Side-chain edits in a minibinder against a Spartinivicinus DUF4177 domain-containing protein

The target was a DUF4177 domain-containing protein from Spartinivicinus.

Target sequence: MHKIVYTSIKTITVLLLFITPFAQAHDSVQELAYCEAEPDGRNPDCYNISDRRRINSNLRDMLDDGWQLTSVVANSTTGLNYFYFTRLRE

Starting minibinder: SKEEEKAEIRELLKIAKEQADQQKLTLYDAYRNGQISTDQIIALLDAVFTAYHIIRKALEAELAELS

Modelled complex:
């Protein structure tokens, strides 16, 4: 059982990022960040993906820093809400 | 042994976290290269968070059972 769990978990590496050249997006290049928070927005843990930096901000400070809230996704598996922010890059 | 099994599971937890982090970076590379849209990367990131949570909870449950 243990070796089956070990092998199964190593092989569950879902690198199914099959983003092919045929699926071309035409959006302007934007900085992307997200805040992982409780459903009511409390205790946000924010991360700027574009520069790999944790953001020590709350949701309001993100807006004050020029980020636009693009989407809020509730994830029933994690029990958290994900607040996605974009900002135009130079 | 029991201690060897725990050590293997802790290593798998580390690998799972590293792979989830790498998936986020790979998705961002595709996004900034114009290969996927904002809506697409958001959906894919949500899948990364879901998959990592499931794997992490399964491994943590195995550790608890061995402890």
């Amino acid at each position: 059982m243990h070796k089956i769990v070990y092998t199964s978990i190593k092989t569950i590496t879902v690198l199914l990022l099959f983003i092919t050249p045929f699926a071309q997006a035409h959006d302007s290049v934007q900085e992307l960040a997200y805040c992982e928070a409780e459903p009511d927005g409390r205790n946000p843990d924010c991360y700027n993906i574009s520069d790999r930096r944790r953001i020590n901000s709350n949701l309001r400070d993100m807006l004050d820093d020029g980020w636009q809230l693009t989407s809020v996704v509730a994830n029933s598996t994690t029990g958290l809400n994900y607040f996605y922010f974009t900002r135009l890059r130079e | 042994s029991k201690e060897e099994e725990k050590a293997e599971i802790r290593e798998l937890l580390k690998i799972a976290k590293e792979q989830a982090d790498q998936q986020k970076l790979t998705l961002y590379d595709a996004y900034r290269n114009g290969q996927i849209s904002t809506d697409q990367i958001i959906a894919l990131l949500d899948a990364v968070f879901t998959a990592y949570h499931i794997i992490r909870k399964a491994l943590e449950a195995e550790l608890a059972e061995l402890s």

Binding was never measured, and every structure and effect described here is a computed prediction.

1. The binder was changed by I36→Y + I55→M, and predicted binding was impaired. Binder I36, in the loop between the two helices, had only grazed target A25, while I55 on helix 2 had rested against target I9 and I12. The mutant could not be placed reliably on the target, so the loss could be traced to neither the bulky tyrosine nor the flexible methionine. The starting sequence remained the working design.

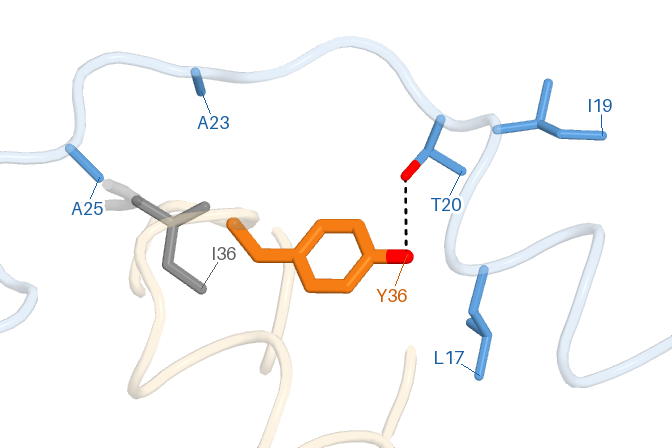
I36→Y near target L17, I19, T20, A23 and A25, with the old side chain in gray, the new one in orange and target residues in blue. Here and below, any dashes link polar atoms that lie close in one sampled model; the discussion ignores those that don't recur across predictions.

2. Once R32→M + A51→K was made, the binder was predicted to grip the target more tightly than the working design did. On helix 1, R32 had scarcely reached target V29, whereas methionine lay against target S50. Position 51 on helix 2 made no lasting contact in either form. The binder shifted, so that its D29 formed a salt bridge with target R52 and its L45 met target Y34, while its L12, K24 and Y28 let go of target Y6, Y34 and S50, respectively. Removing a positive charge may have eased the approach to the target arginine, although neither edit was tested alone. Both were carried forward.

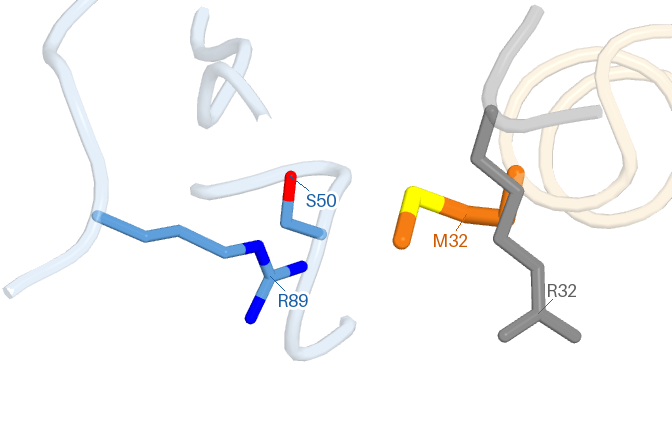
R32→M with target S50 and R89.

3. With T38→I + D46→Q adopted, the target was expected to be held more tightly. On helix 2, D46 had hydrogen-bonded to target N75. The longer, neutral glutamine kept that bond, added one to target Y84 and lay against target V73 and Y82. Position 38, early in the same helix, merely exchanged a faint contact with target L32 for one with T86. The contacts suggested that an amide, which is less costly to bury than a carboxylate, suited this partly hydrophobic strand surface, but a contribution from I38 could not be excluded. This mutant became the working design.

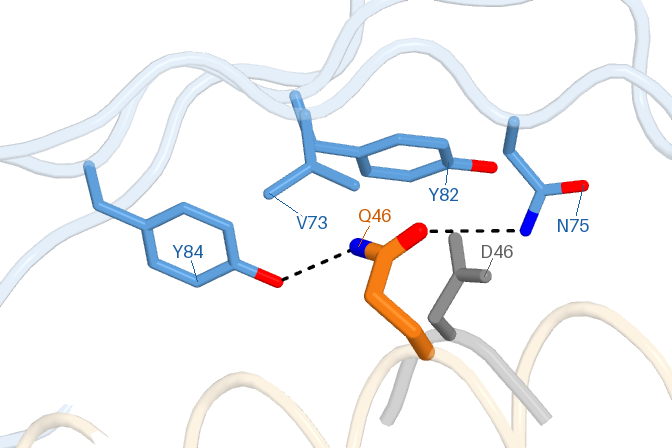
D46→Q with target V73, N75, Y82 and Y84.

4. With F49→Y + H53→N, computed affinity decreased sharply. On helix 2, F49 had rested against target Y34 and Y82, and H53 had lain along target loop residues T77 and T78, hydrogen-bonding to the T77 backbone. No dependable complex emerged for the mutant. The added hydroxyl may have been hard to accommodate, or asparagine too short to replace the histidine ring. Neither edit was kept.

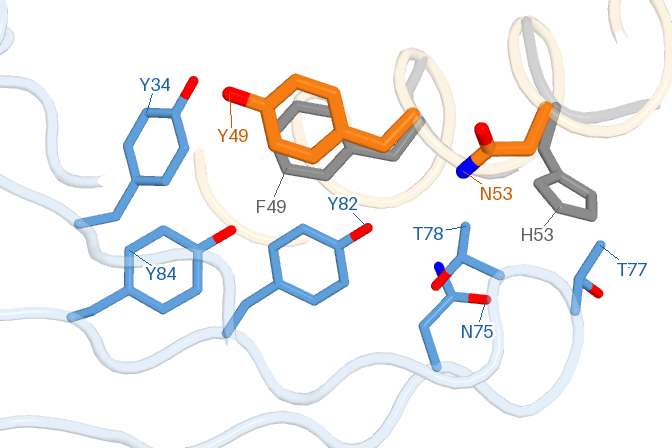
F49→Y + H53→N laid onto the earlier design's pose, with target Y34, T77, T78 and Y82.

5. Predicted binding under I41→V + Q46→M was impaired. On helix 2, I41 had contacted target L32 and I49, but the shorter valine only brushed L32. Methionine at 46 lay against target V73, N75, Y82 and Y84 without making glutamine's hydrogen bonds. Reduced hydrophobic contact, the missing polar bonds or both could have been responsible, and the working design was unchanged.

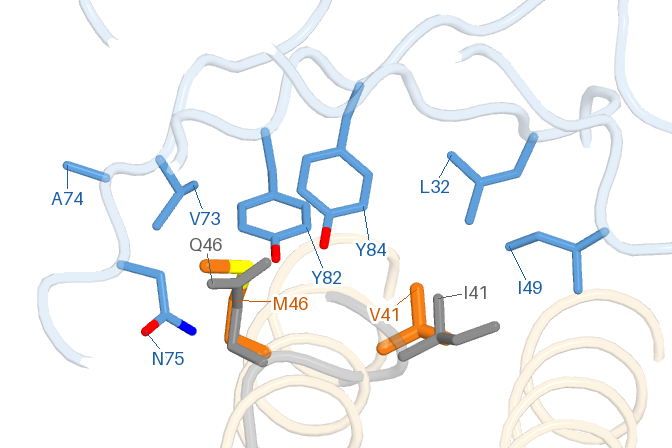
I41→V + Q46→M with target L32, I49, V73, N75, Y82 and Y84.

6. The binder was altered by G34→D + Q46→N, with essentially no net effect on modelled binding. Its loop position 34 traded a glancing contact with target V29 for equally faint ones with A25 and H26. As the binder shifted, its N46 retained only the hydrogen bond to target N75. Glutamine's wider contacts therefore seemed dispensable here, provided that a neutral amide still reached N75, although the loop edit may have masked a loss. The mutant was not carried forward.

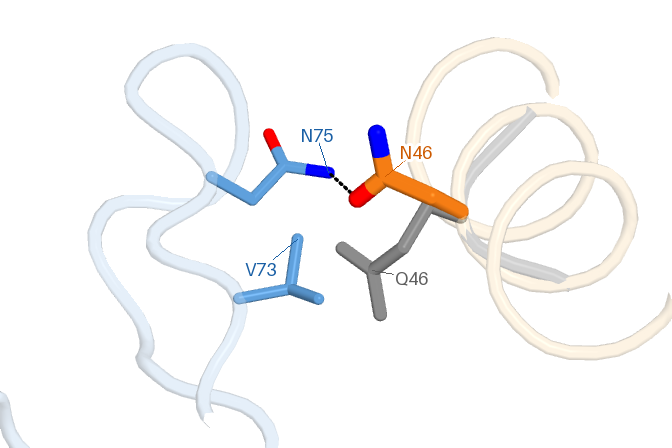
Q46→N with target V73 and N75, the old binder laid onto the new pose.

7. Once Y28→M + I42→V was made, the predicted grip was looser than that of the working design. Y28 on helix 1 had hydrogen-bonded to target Y34 and leaned on target I49. Methionine contacted target I49 and S50 but lost the bond. On helix 2, V42 still met target Y84, and elsewhere binder L25 settled against target R52. These contacts apparently did not make up for the missing phenol group, the smaller side chain at 42, or both. The edits were discarded.

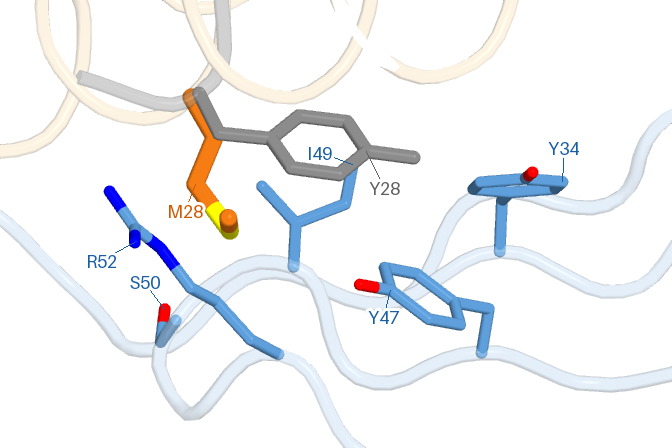
Y28→M with target Y34, Y47, I49, S50 and R52.

8. With M32→D + F49→R in place, the target was expected to be held more weakly. Binder position 32 exchanged contacts with target V29 and S50 for salt bridges to target R52 and R89. Arginine at 49 stayed against target Y34 and Y82 and hydrogen-bonded to Y84, while binder Q46 lost its bond to target N75. The new polar contacts may not have repaid the cost of drawing charged groups out of water into sites previously filled by nonpolar ones. The working design was retained.

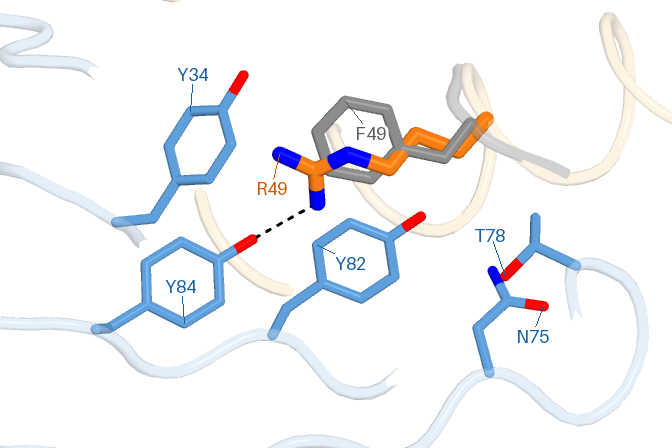
F49→R with target Y34, N75, T78, Y82 and Y84.

9. Following A20→F + L25→E, computed affinity increased. Both positions lay on helix 1, and position 20 had no persistent target contact before or after. L25 had only skimmed target R52, whereas glutamate formed a salt bridge with it, joining binder D29 one helical turn away. Binder Y28 also came to rest against target Y34. Better charge complementarity was the likeliest explanation, though an indirect effect of the phenylalanine remained possible. Both edits entered the working design.

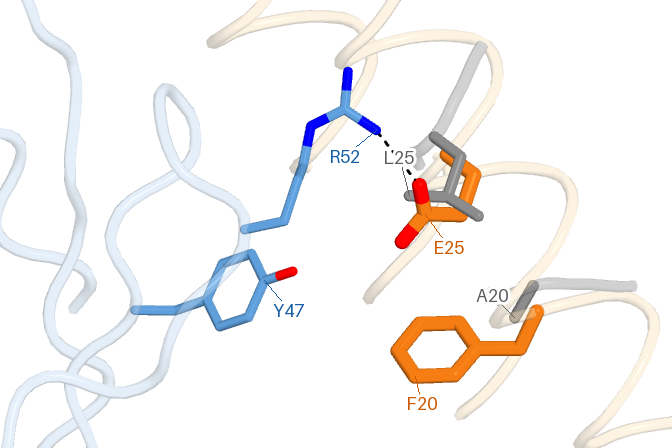
A20→F + L25→E with target Y47 and R52.

10. Modelled binding under E25→R + D29→R was impaired. Both acidic residues had formed salt bridges with target R52. Now binder R25 lay against that arginine, bringing like charges together, and R29 found no regular partner. The binder shifted, and its Y28 lost its hold on target Y34 and Y47. New contacts from binder Y28, M32 and L45 to target S50, V29 and I49, respectively, did not compensate. The result was consistent with a preference for negative charge opposite R52, and the mutant was set aside.

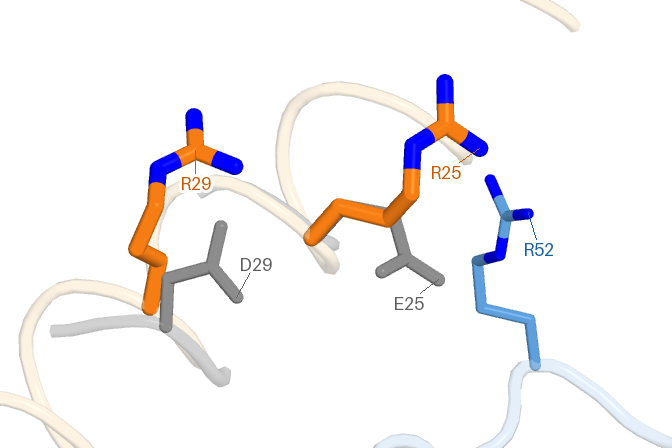
E25→R + D29→R with target R52, the old binder laid onto the new pose.

11. The binder was changed by I38→V + I42→N, and a large predicted impairment followed. In the working design, I38 had lain against target L32 and I42 against target Y84. The mutant had no trustworthy placement, so its contacts could not be read. A polar amide was plausibly a poor substitute for isoleucine against an aromatic ring, and shortening residue 38 may have added to the loss. Neither edit was retained.

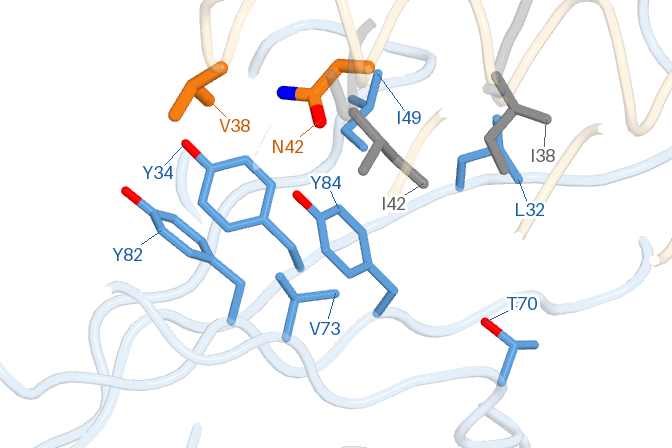
I38→V + I42→N with target L32, T70, V73 and Y84 among the residues drawn.

12. Once E25→M + F49→W was made, the binder was predicted to grip far more loosely than the working design. Methionine could not reproduce the salt bridge from binder E25 to target R52, and tryptophan may have been too large for the phenylalanine's site against target Y34 and Y82. Both explanations rested on the old contacts, since the mutant's bound arrangement was uncertain. The working design stood.

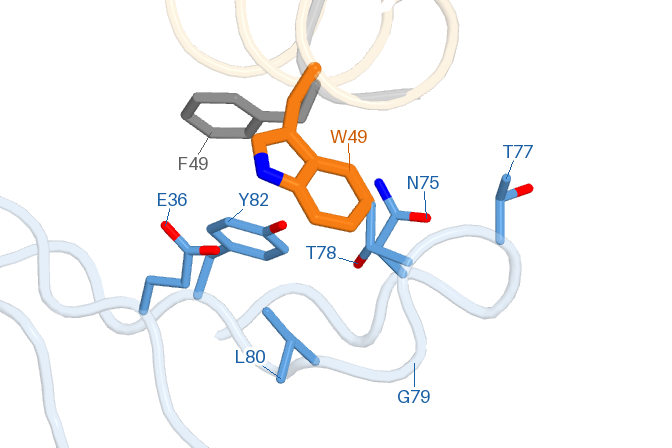
F49→W laid onto the earlier design's pose, with target E36, N75, T77, T78 and Y82.

13. With E25→L + L45→F introduced, the target was expected to be held more weakly. Leucine at 25 replaced the salt bridge with nonpolar contact against target S50 and R52. On helix 2, L45 had only brushed target Y34, I49 and Y84, and phenylalanine engaged the last two more fully. Binder K24 regained a hydrogen bond to target Y34, but binder Y28 left target Y34 and Y47 for L32 and S50. The lost charge pair and the displaced tyrosine probably outweighed the added contact, and the edits were dropped.

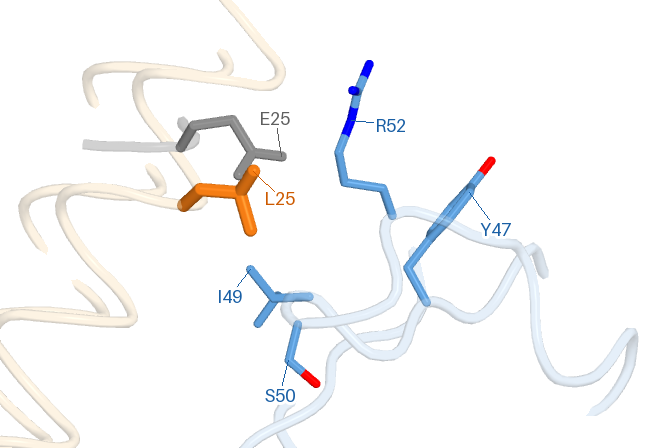
E25→L with target Y47, I49, S50 and R52.

14. In the case of F49→L + I54→L, computed affinity fell steeply. Leucine at 49 kept contact with target Y82 but no longer reached target Y34. Binder Y28 also stopped resting against that tyrosine, although binder L45 now met it. Farther along helix 2, position 54 touched target T77 as either isomer. The contacts pointed toward loss of the aromatic ring at 49, without ruling out a cost from the altered branching at 54. The mutant was not kept.

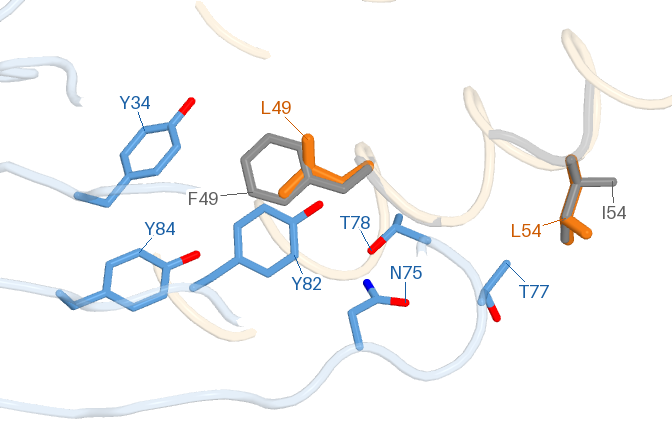
F49→L + I54→L with target Y34, T77 and Y82 among the residues drawn.

15. Predicted binding under G34→E + I42→A was severely impaired. The binder's loop glycine had grazed target V29, whereas glutamate made no sustained contact. Alanine at 42 still touched target Y84, but the binder shifted. Its I41 moved from target L32 to I49, and its Y31 lost both its contact with target V29 and its hydrogen bond to the backbone of target Q30. Isoleucine's bulk may have helped seat the helices, or the loop may have depended on glycine's flexibility. The working design was left as it was.

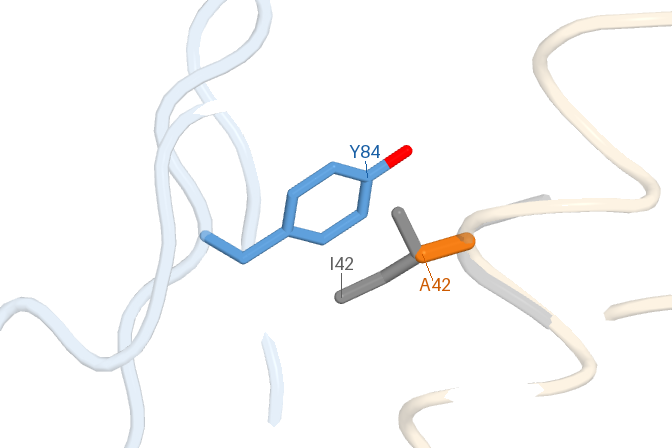
I42→A with target Y84, the old binder laid onto the new pose.

16. The binder was altered by L45→Y + I54→A, and modelled binding was greatly impaired. Its L45 had sat loosely beside target Y34, I49 and Y84, and its I54 had covered target T77. No reliable complex was obtained, which left the cause open. Tyrosine may have crowded the interface or buried an unpaired hydroxyl, while alanine may have been too small to reach the target loop. Neither edit was carried forward.

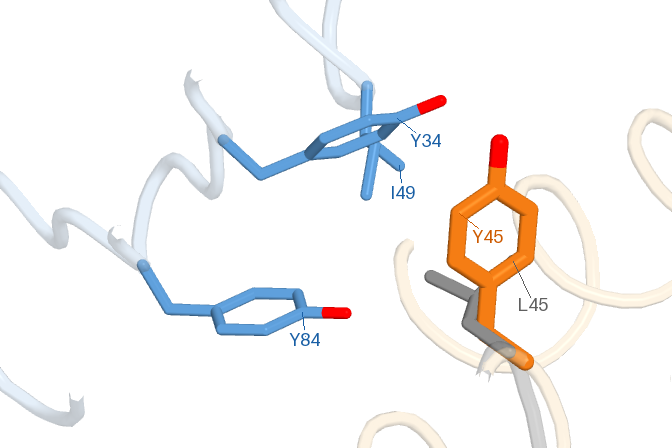
L45→Y laid onto the earlier design's pose, with target Y34, I49 and Y84.

The best design overall was mutant 9, which carried A20→F + L25→E + R32→M + T38→I + D46→Q + A51→K. It was predicted to bind far better than the starting design, and its interface was modelled with confidence.

Final sequence: SKEEEKAEIRELLKIAKEQFDQQKETLYDAYMNGQISIDQIIALLQAVFTKYHIIRKALEAELAELS

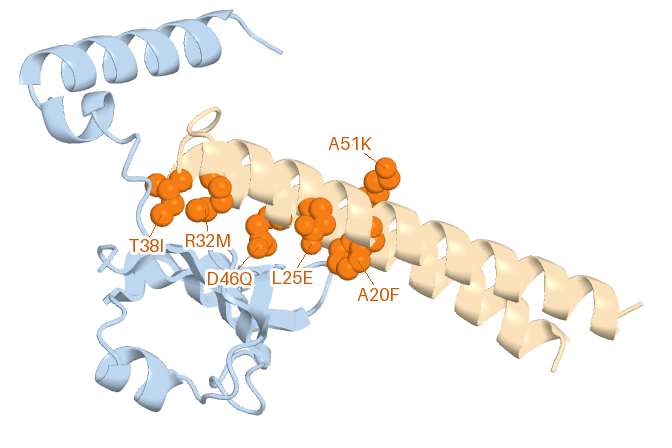
The whole final complex, with the target in pale blue, the binder in pale orange and the side chains that differ from the start as orange spheres.

Because the edits came in pairs, the preferences of individual positions remained inferences. On binder helix 1, the predictions favored acidic residues at 25 and 29 facing target R52, and a tyrosine at 28 that hydrogen-bonded to target Y34 while lying against target Y47, I49 and R52. Binder Y31, beside target V29, Q30 and L32, and an uncharged methionine at 32, against target S50, completed this face.

On helix 2, they favored isoleucines at 38 and 41 against target L32, and at 42 against target Y84. Position 46 was best served by a neutral amide able to bond to target N75, and position 49 by phenylalanine against target Y34 and Y82. Binder T50, H53 and I54 covered target N75, T77 and T78 with a mixture of hydrogen bonds and close contact.

The predictions argued against positive or nonpolar replacements for the acids facing target R52, smaller or polar side chains at binder 42, aromatic rings at 45, and every replacement tried at 49. Extra contacts, even salt bridges, did not guarantee better predicted binding. The favored designs matched the target's polar groups while leaving the aromatic and aliphatic centre of the interface intact.